# Fitting a nanobody to a glutathione peroxidase

Glutamates, lysines and an arginine share this site with two leucines and a phenylalanine, spread over helix and loop. A binder has to cover the nonpolar side chains without stranding the neighboring charges away from water. The target is a glutathione peroxidase from Oligoflexus, and the binder is a 113-residue nanobody. All structures and binding effects here are computed rather than measured, and they may be mistaken.

Target sequence: MKNLVLALTLMLSSASGLSSEKFHALKYTSIQGKEQSLSAWQGKVLLVVNTASECGYTSQYEGLEKLHKKYQAKGFTVIGFPSPSFDQELKTDKEVAEFCKLRYGVTFPLAKRVSVKGKDIDPVFDYLTRNAPEKGAVKWNFEKFLVDRKGRVVGRYPSSVKPEELATAIEKQLQ

Starting nanobody: QVQLQESGGGLVQPGGSLRLSCAASGTILSRGILGWYRQAPGKERELVASITSDGFTIYAESVEGRFTISRDNVKNTLYLQMNSLKPEDTAMYYCRDLKRGSWGQGTQVTVSS

Numbering runs sequentially along each chain and follows no antibody scheme. Each trial makes one mutation in the parent sequence, meaning the best nanobody so far.

## Trial 1: Phe56 to Arg

Given Phe56 to Arg, the model expects diminished binding. In the parent, this CDR2 ring lies against the target's Arg103, whereas the variant cannot be placed reliably. An aromatic face suits the flat end of an arginine, and a second positive charge may repel it. Phe56 stays.

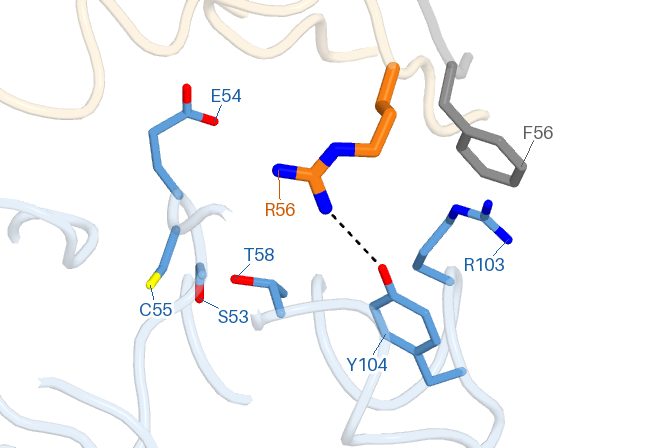
Phe56 to Arg near the target's Glu54, Arg103 and Tyr104, with the old side chain gray, the new one orange and target residues blue. Only one of the repeated predictions is pictured each time, with dashes for its possible hydrogen bonds; the text counts only contacts that most of the models share.

## Trial 2: Leu98 to Ile

Leu98 to Ile yields a binder predicted to grip less firmly than the parent. In CDR3, Leu98 rests against the target's Leu90 and Glu95 and shares a backbone hydrogen bond with its Lys91. The variant's pose is uncertain, but branching nearer the backbone may fit poorly here. Leu98 stays.

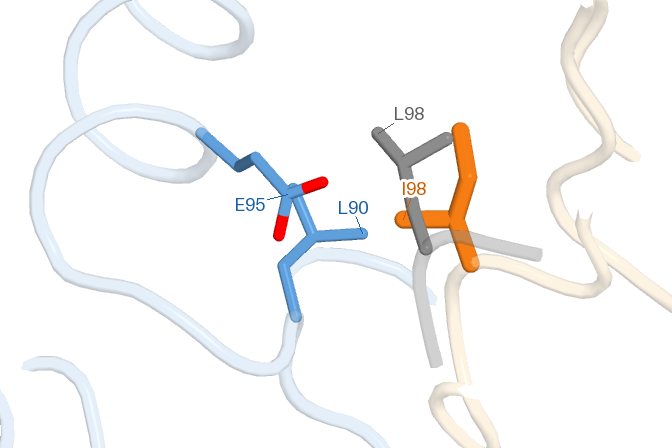
Leu98 to Ile beside the target's Leu90 and Glu95.

## Trial 3: Lys99 to Arg

If we introduce Lys99 to Arg, we see tighter predicted binding. Both side chains lie along the target's Glu54 and form a salt bridge with it. Lysine's hydrogen bond to the backbone of target Asp87 disappears, as does the backbone bond between binder Leu98 and target Lys91. Arginine's broad guanidinium group may engage the carboxylate well enough to outweigh these losses. Arg99 enters the parent sequence.

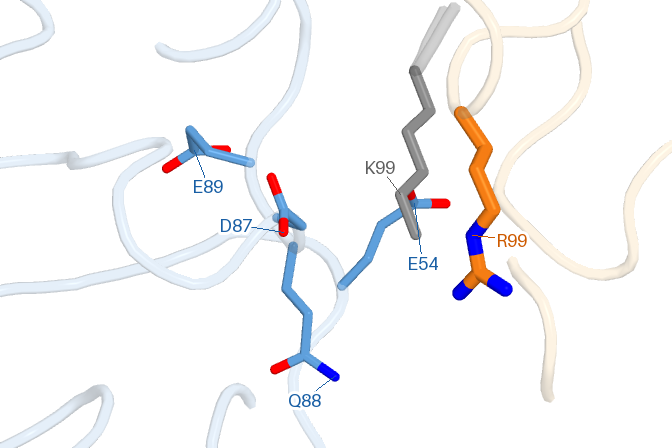
Lys99 to Arg with the target's Glu54 and Asp87.

## Trial 4: Leu98 to Tyr

With Leu98 to Tyr, the model expects binding to weaken. Tyrosine meets the same target residues as leucine, Leu90 and Glu95, so the contacts do not explain the decline. A rigid ring may be harder to accommodate. Leu98 is retained.

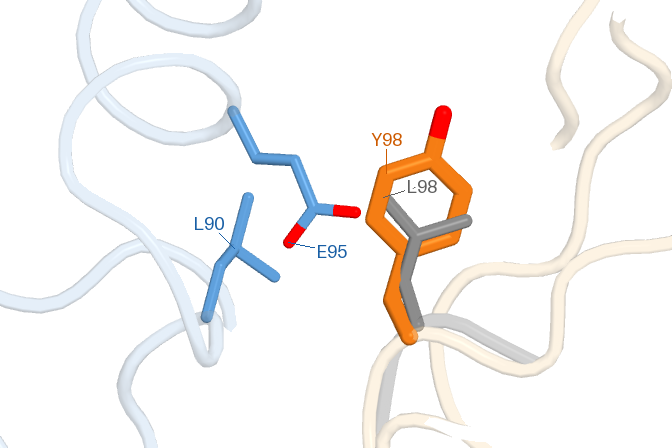
Leu98 to Tyr beside the target's Leu90 and Glu95.

## Trial 5: Ile33 to Met

Ile33 to Met gives a firmer predicted grip. This CDR1 position keeps its backbone hydrogen bond to the target's Glu54 and its contact with Phe99, while the side chain trades packing against Glu54 for Leu90. Elsewhere, binder Ile58 loses touch with target Arg103. The longer, flexible methionine probably spans the two nonpolar residues more comfortably. Met33 is carried forward.

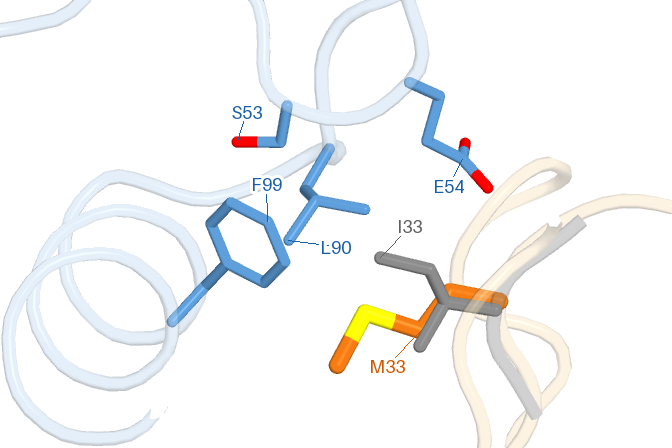
Ile33 to Met among the target's Glu54, Leu90 and Phe99.

## Trial 6: Arg99 to Pro

Introducing Arg99 to Pro makes predicted binding much looser. Arg99 lies against the target's Glu54 and pairs with its charge, while the proline variant has no dependable pose. Proline cannot form that salt bridge and also restricts the backbone, and either could be responsible. Arg99 stays.

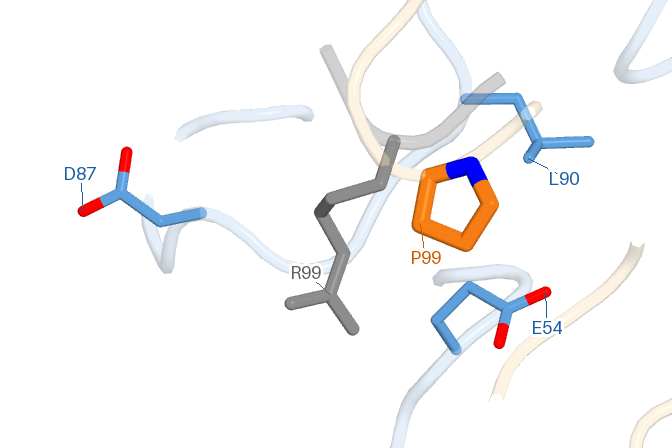
Arg99 to Pro near the target's Glu54, Asp87 and Leu90.

## Trial 7: Gly101 to Tyr

Given Gly101 to Tyr, the model expects greatly diminished binding. This CDR3 glycine only grazes the target's Lys91, and with tyrosine the docking becomes uncertain. There may be no room for a ring, or the loop may need glycine's backbone freedom. Gly101 stays.

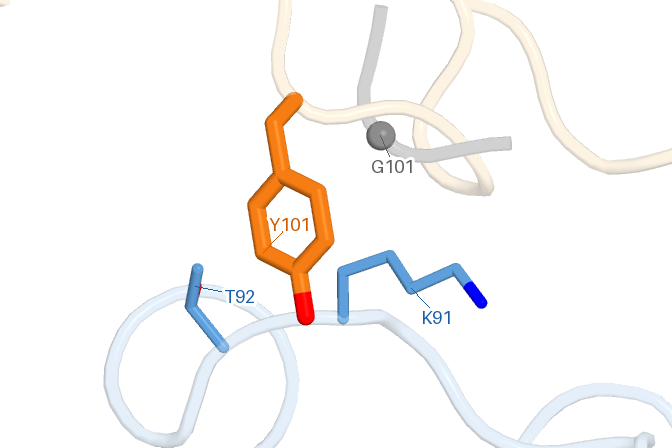
Gly101 to Tyr near the target's Lys91 and Thr92.

## Trial 8: Leu98 to Lys

Leu98 to Lys yields a binder predicted to hold the target more firmly. Lysine gives up the target's Leu90 but stays against Glu95. Around it, binder Met33 gains contact with target Glu54, binder Tyr37 hydrogen-bonds to target Glu98, and binder Arg45 makes a backbone hydrogen bond with target Lys94. Binder Arg99 keeps its salt bridge but no longer lies along target Glu54.

A slender, positive side chain plausibly suits these acidic surroundings, although Lys98 shows no salt bridge of its own and the benefit may come from the wider adjustment. Lys98 joins the parent sequence.

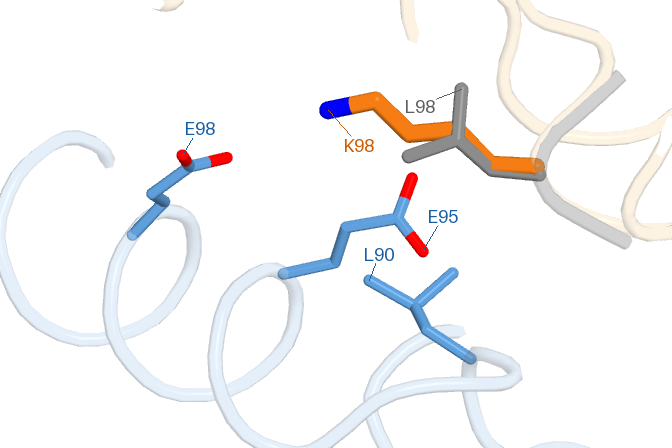
Leu98 to Lys with the target's Leu90, Glu95 and Glu98.

## Trial 9: Lys98 to Arg

If we introduce Lys98 to Arg, we see far looser predicted binding. Lysine sits against the target's Glu95, but the arginine variant finds no reliable placement. Both are positive, so charge alone seems insufficient, and the wider tip may crowd this spot. Lys98 is kept.

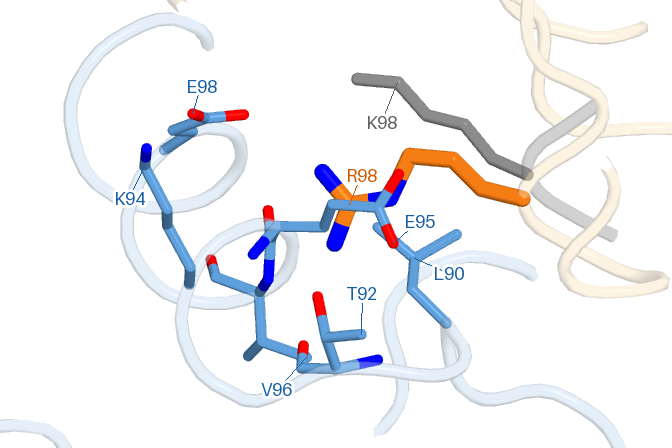
Lys98 to Arg, laid onto the earlier design's pose, near the target's Leu90, Glu95 and Glu98.

## Trial 10: Leu34 to Asn

For Leu34 to Asn, the model expects a steep drop in binding. Neither residue makes lasting contact with the target, and binder Tyr37 even gains a hydrogen bond to target Glu95, so the interface offers no explanation. This position typically faces a nanobody's core, where a polar amide could unsettle CDR1. Leu34 stays.

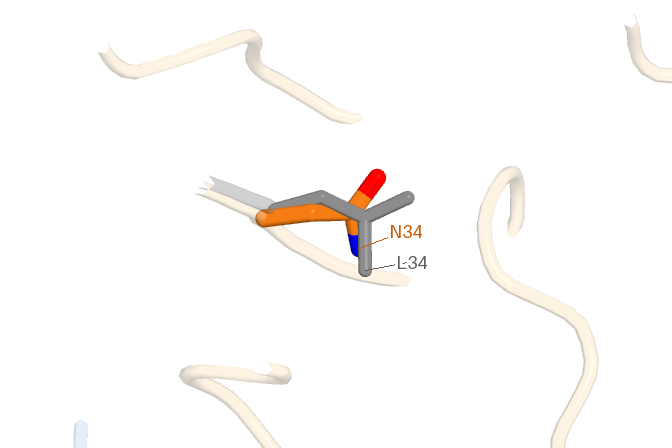
Leu34 to Asn, with no target residue close enough to be drawn.

## Trial 11: Gly32 to Phe

Gly32 to Phe leaves the predicted grip about as firm as the parent's. Like glycine, the ring only brushes the target's Glu54. Binder Tyr37 gains a hydrogen bond to target Glu95, binder Lys98 a backbone bond to target Lys91, and binder Arg99 packing against target Glu54, all without a clear benefit. The parent keeps Gly32.

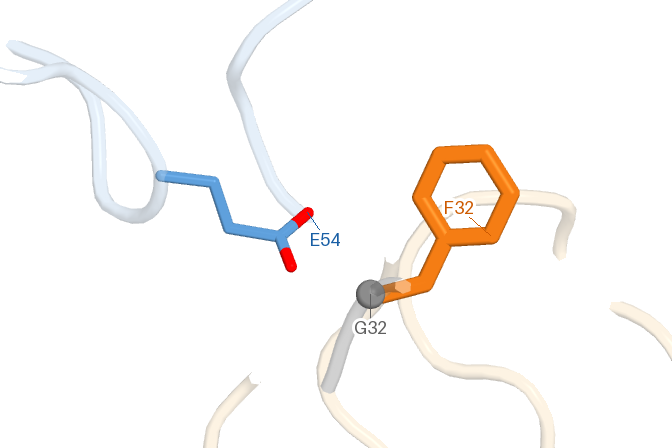
Gly32 to Phe beside the target's Glu54.

## Trial 12: Phe56 to Met

With Phe56 to Met, we see much looser predicted binding. Methionine still touches the target's Arg103, but binder Arg99 loses its salt bridge to target Glu54. New hydrogen bonds from binder Tyr37 to target Glu95, and between the backbones of binder Lys98 and target Lys91, do not compensate. Together with the arginine variant, this suggests that a flat ring matters here. Phe56 stays.

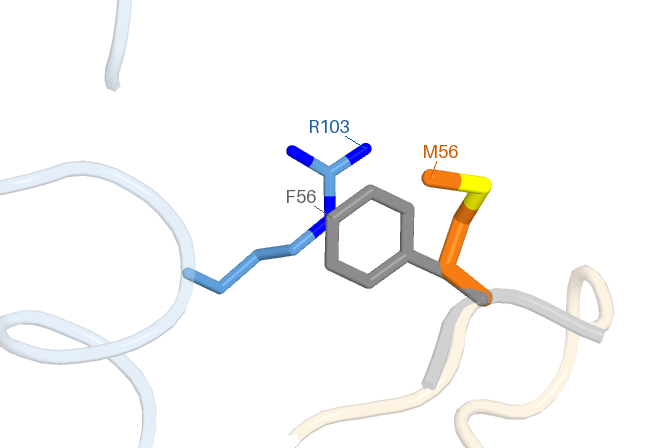
Phe56 to Met beside the target's Arg103.

## Trial 13: Arg96 to His

Given Arg96 to His, the model expects sharply diminished binding. Arg96 in CDR3 forms a salt bridge with the target's Glu95, whereas the variant's position on the target is unresolved. Histidine is shorter and mostly uncharged at neutral pH, so it probably cannot replace that pairing. Arg96 stays.

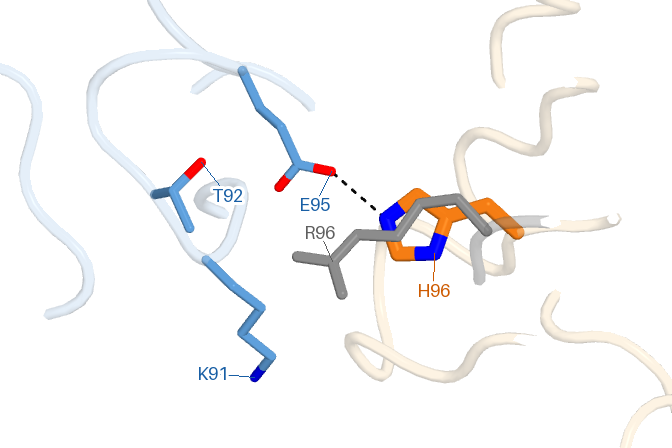
Arg96 to His near the target's Lys91, Thr92 and Glu95.

## Trial 14: Lys98 to Phe

Lys98 to Phe yields a binder predicted to grip far less firmly. The ring keeps contact with the target's Glu95 and adds Leu90, while binder Met33 loses its packing against target Glu54. As with tyrosine, reaching Leu90 is not enough. The likely cost is replacing a flexible cation with a rigid ring beside a carboxylate. Lys98 stays.

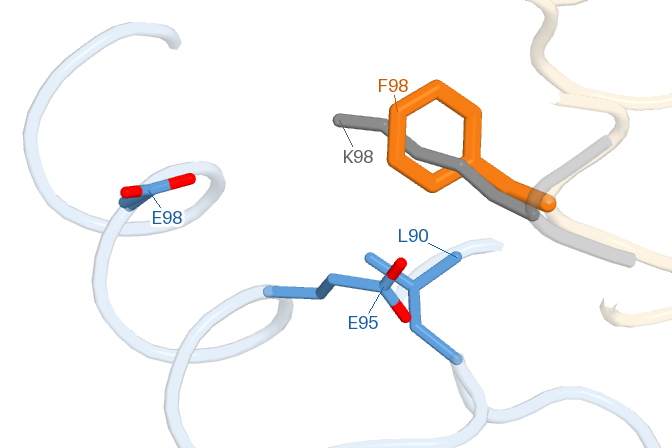
Lys98 to Phe with the target's Leu90, Glu95 and Glu98.

## Trial 15: Ile58 to Phe

If we introduce Ile58 to Phe, predicted binding loosens greatly. This CDR2 isoleucine nestles against the target's Leu102, and the variant cannot be docked convincingly. Both side chains are nonpolar, so size or shape is the likelier problem. Ile58 stays.

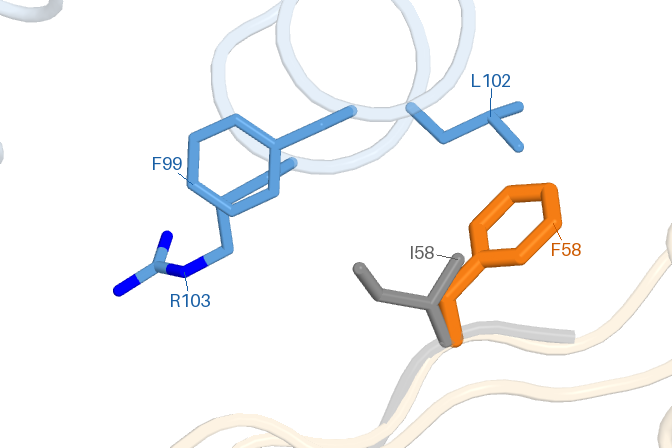
Ile58 to Phe, laid onto the earlier design's pose, near the target's Phe99, Leu102 and Arg103.

## Trial 16: Met33 to Val

Given Met33 to Val, the model expects much weaker binding. Valine still touches the target's Glu54 and Leu90, but loses Phe99 and the backbone hydrogen bond to Glu54. Binder Tyr37 switches from target Glu98 to Glu95, and binder Arg96 and Lys98 gain packing against target Glu95 and Leu90, respectively. Methionine ahead of both isoleucine and valine suggests a need for reach and flexibility. Met33 stays.

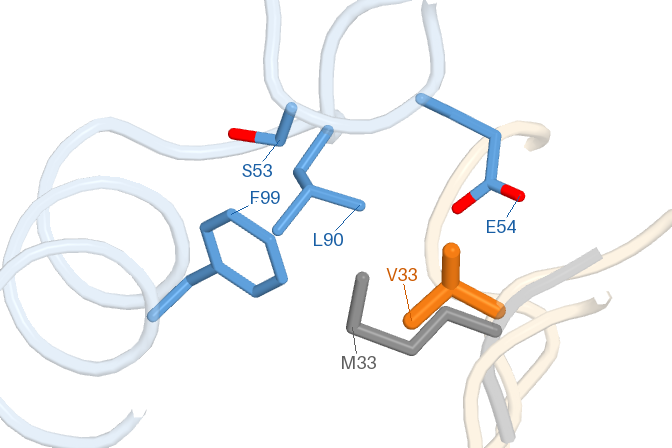
Met33 to Val among the target's Glu54, Leu90 and Phe99.

## What this target wants from a binder

The best design combines Ile33 to Met, Leu98 to Lys and Lys99 to Arg. It is predicted to bind far better than the starting nanobody, with moderate confidence in the modelled interface.

Final nanobody: QVQLQESGGGLVQPGGSLRLSCAASGTILSRGMLGWYRQAPGKERELVASITSDGFTIYAESVEGRFTISRDNVKNTLYLQMNSLKPEDTAMYYCRDKRRGSWGQGTQVTVSS

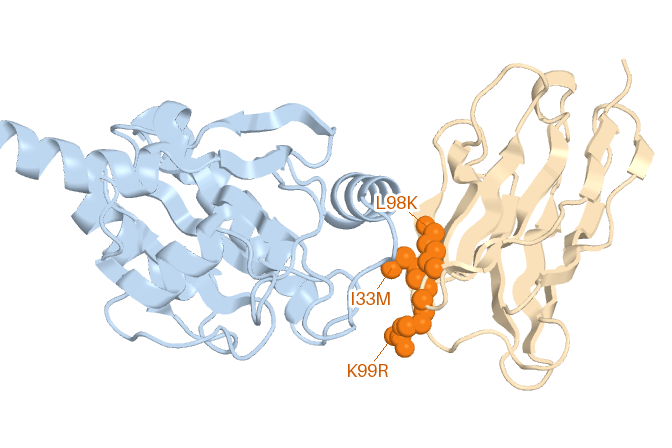
The final complex, with the target pale blue, the binder pale orange and the side chains that differ from the start as orange spheres.

The predictions favor a positively charged CDR3, with Arg96 paired to the target's Glu95, Arg99 paired to its Glu54, and a slender lysine at binder position 98 lying against Glu95. In CDR1 they favor a long, flexible, nonpolar residue at 33, spanning the target's Leu90 and Phe99 while its backbone bonds to Glu54. In CDR2 they favor an aromatic ring at 56 against target Arg103 and a compact aliphatic residue at 58 against target Leu102. Framework Tyr37 and Arg45 add hydrogen bonds to target Glu98 and Lys94, though neither is tested by mutation.

The predictions argue against rings, isoleucine or arginine at binder position 98, valine at 33, arginine or methionine at 56, histidine at 96, proline at 99, and bulky rings at 58 or 101. They also favor leaving Leu34 nonpolar even though it makes no steady target contact, while a ring at 32 brings no clear gain.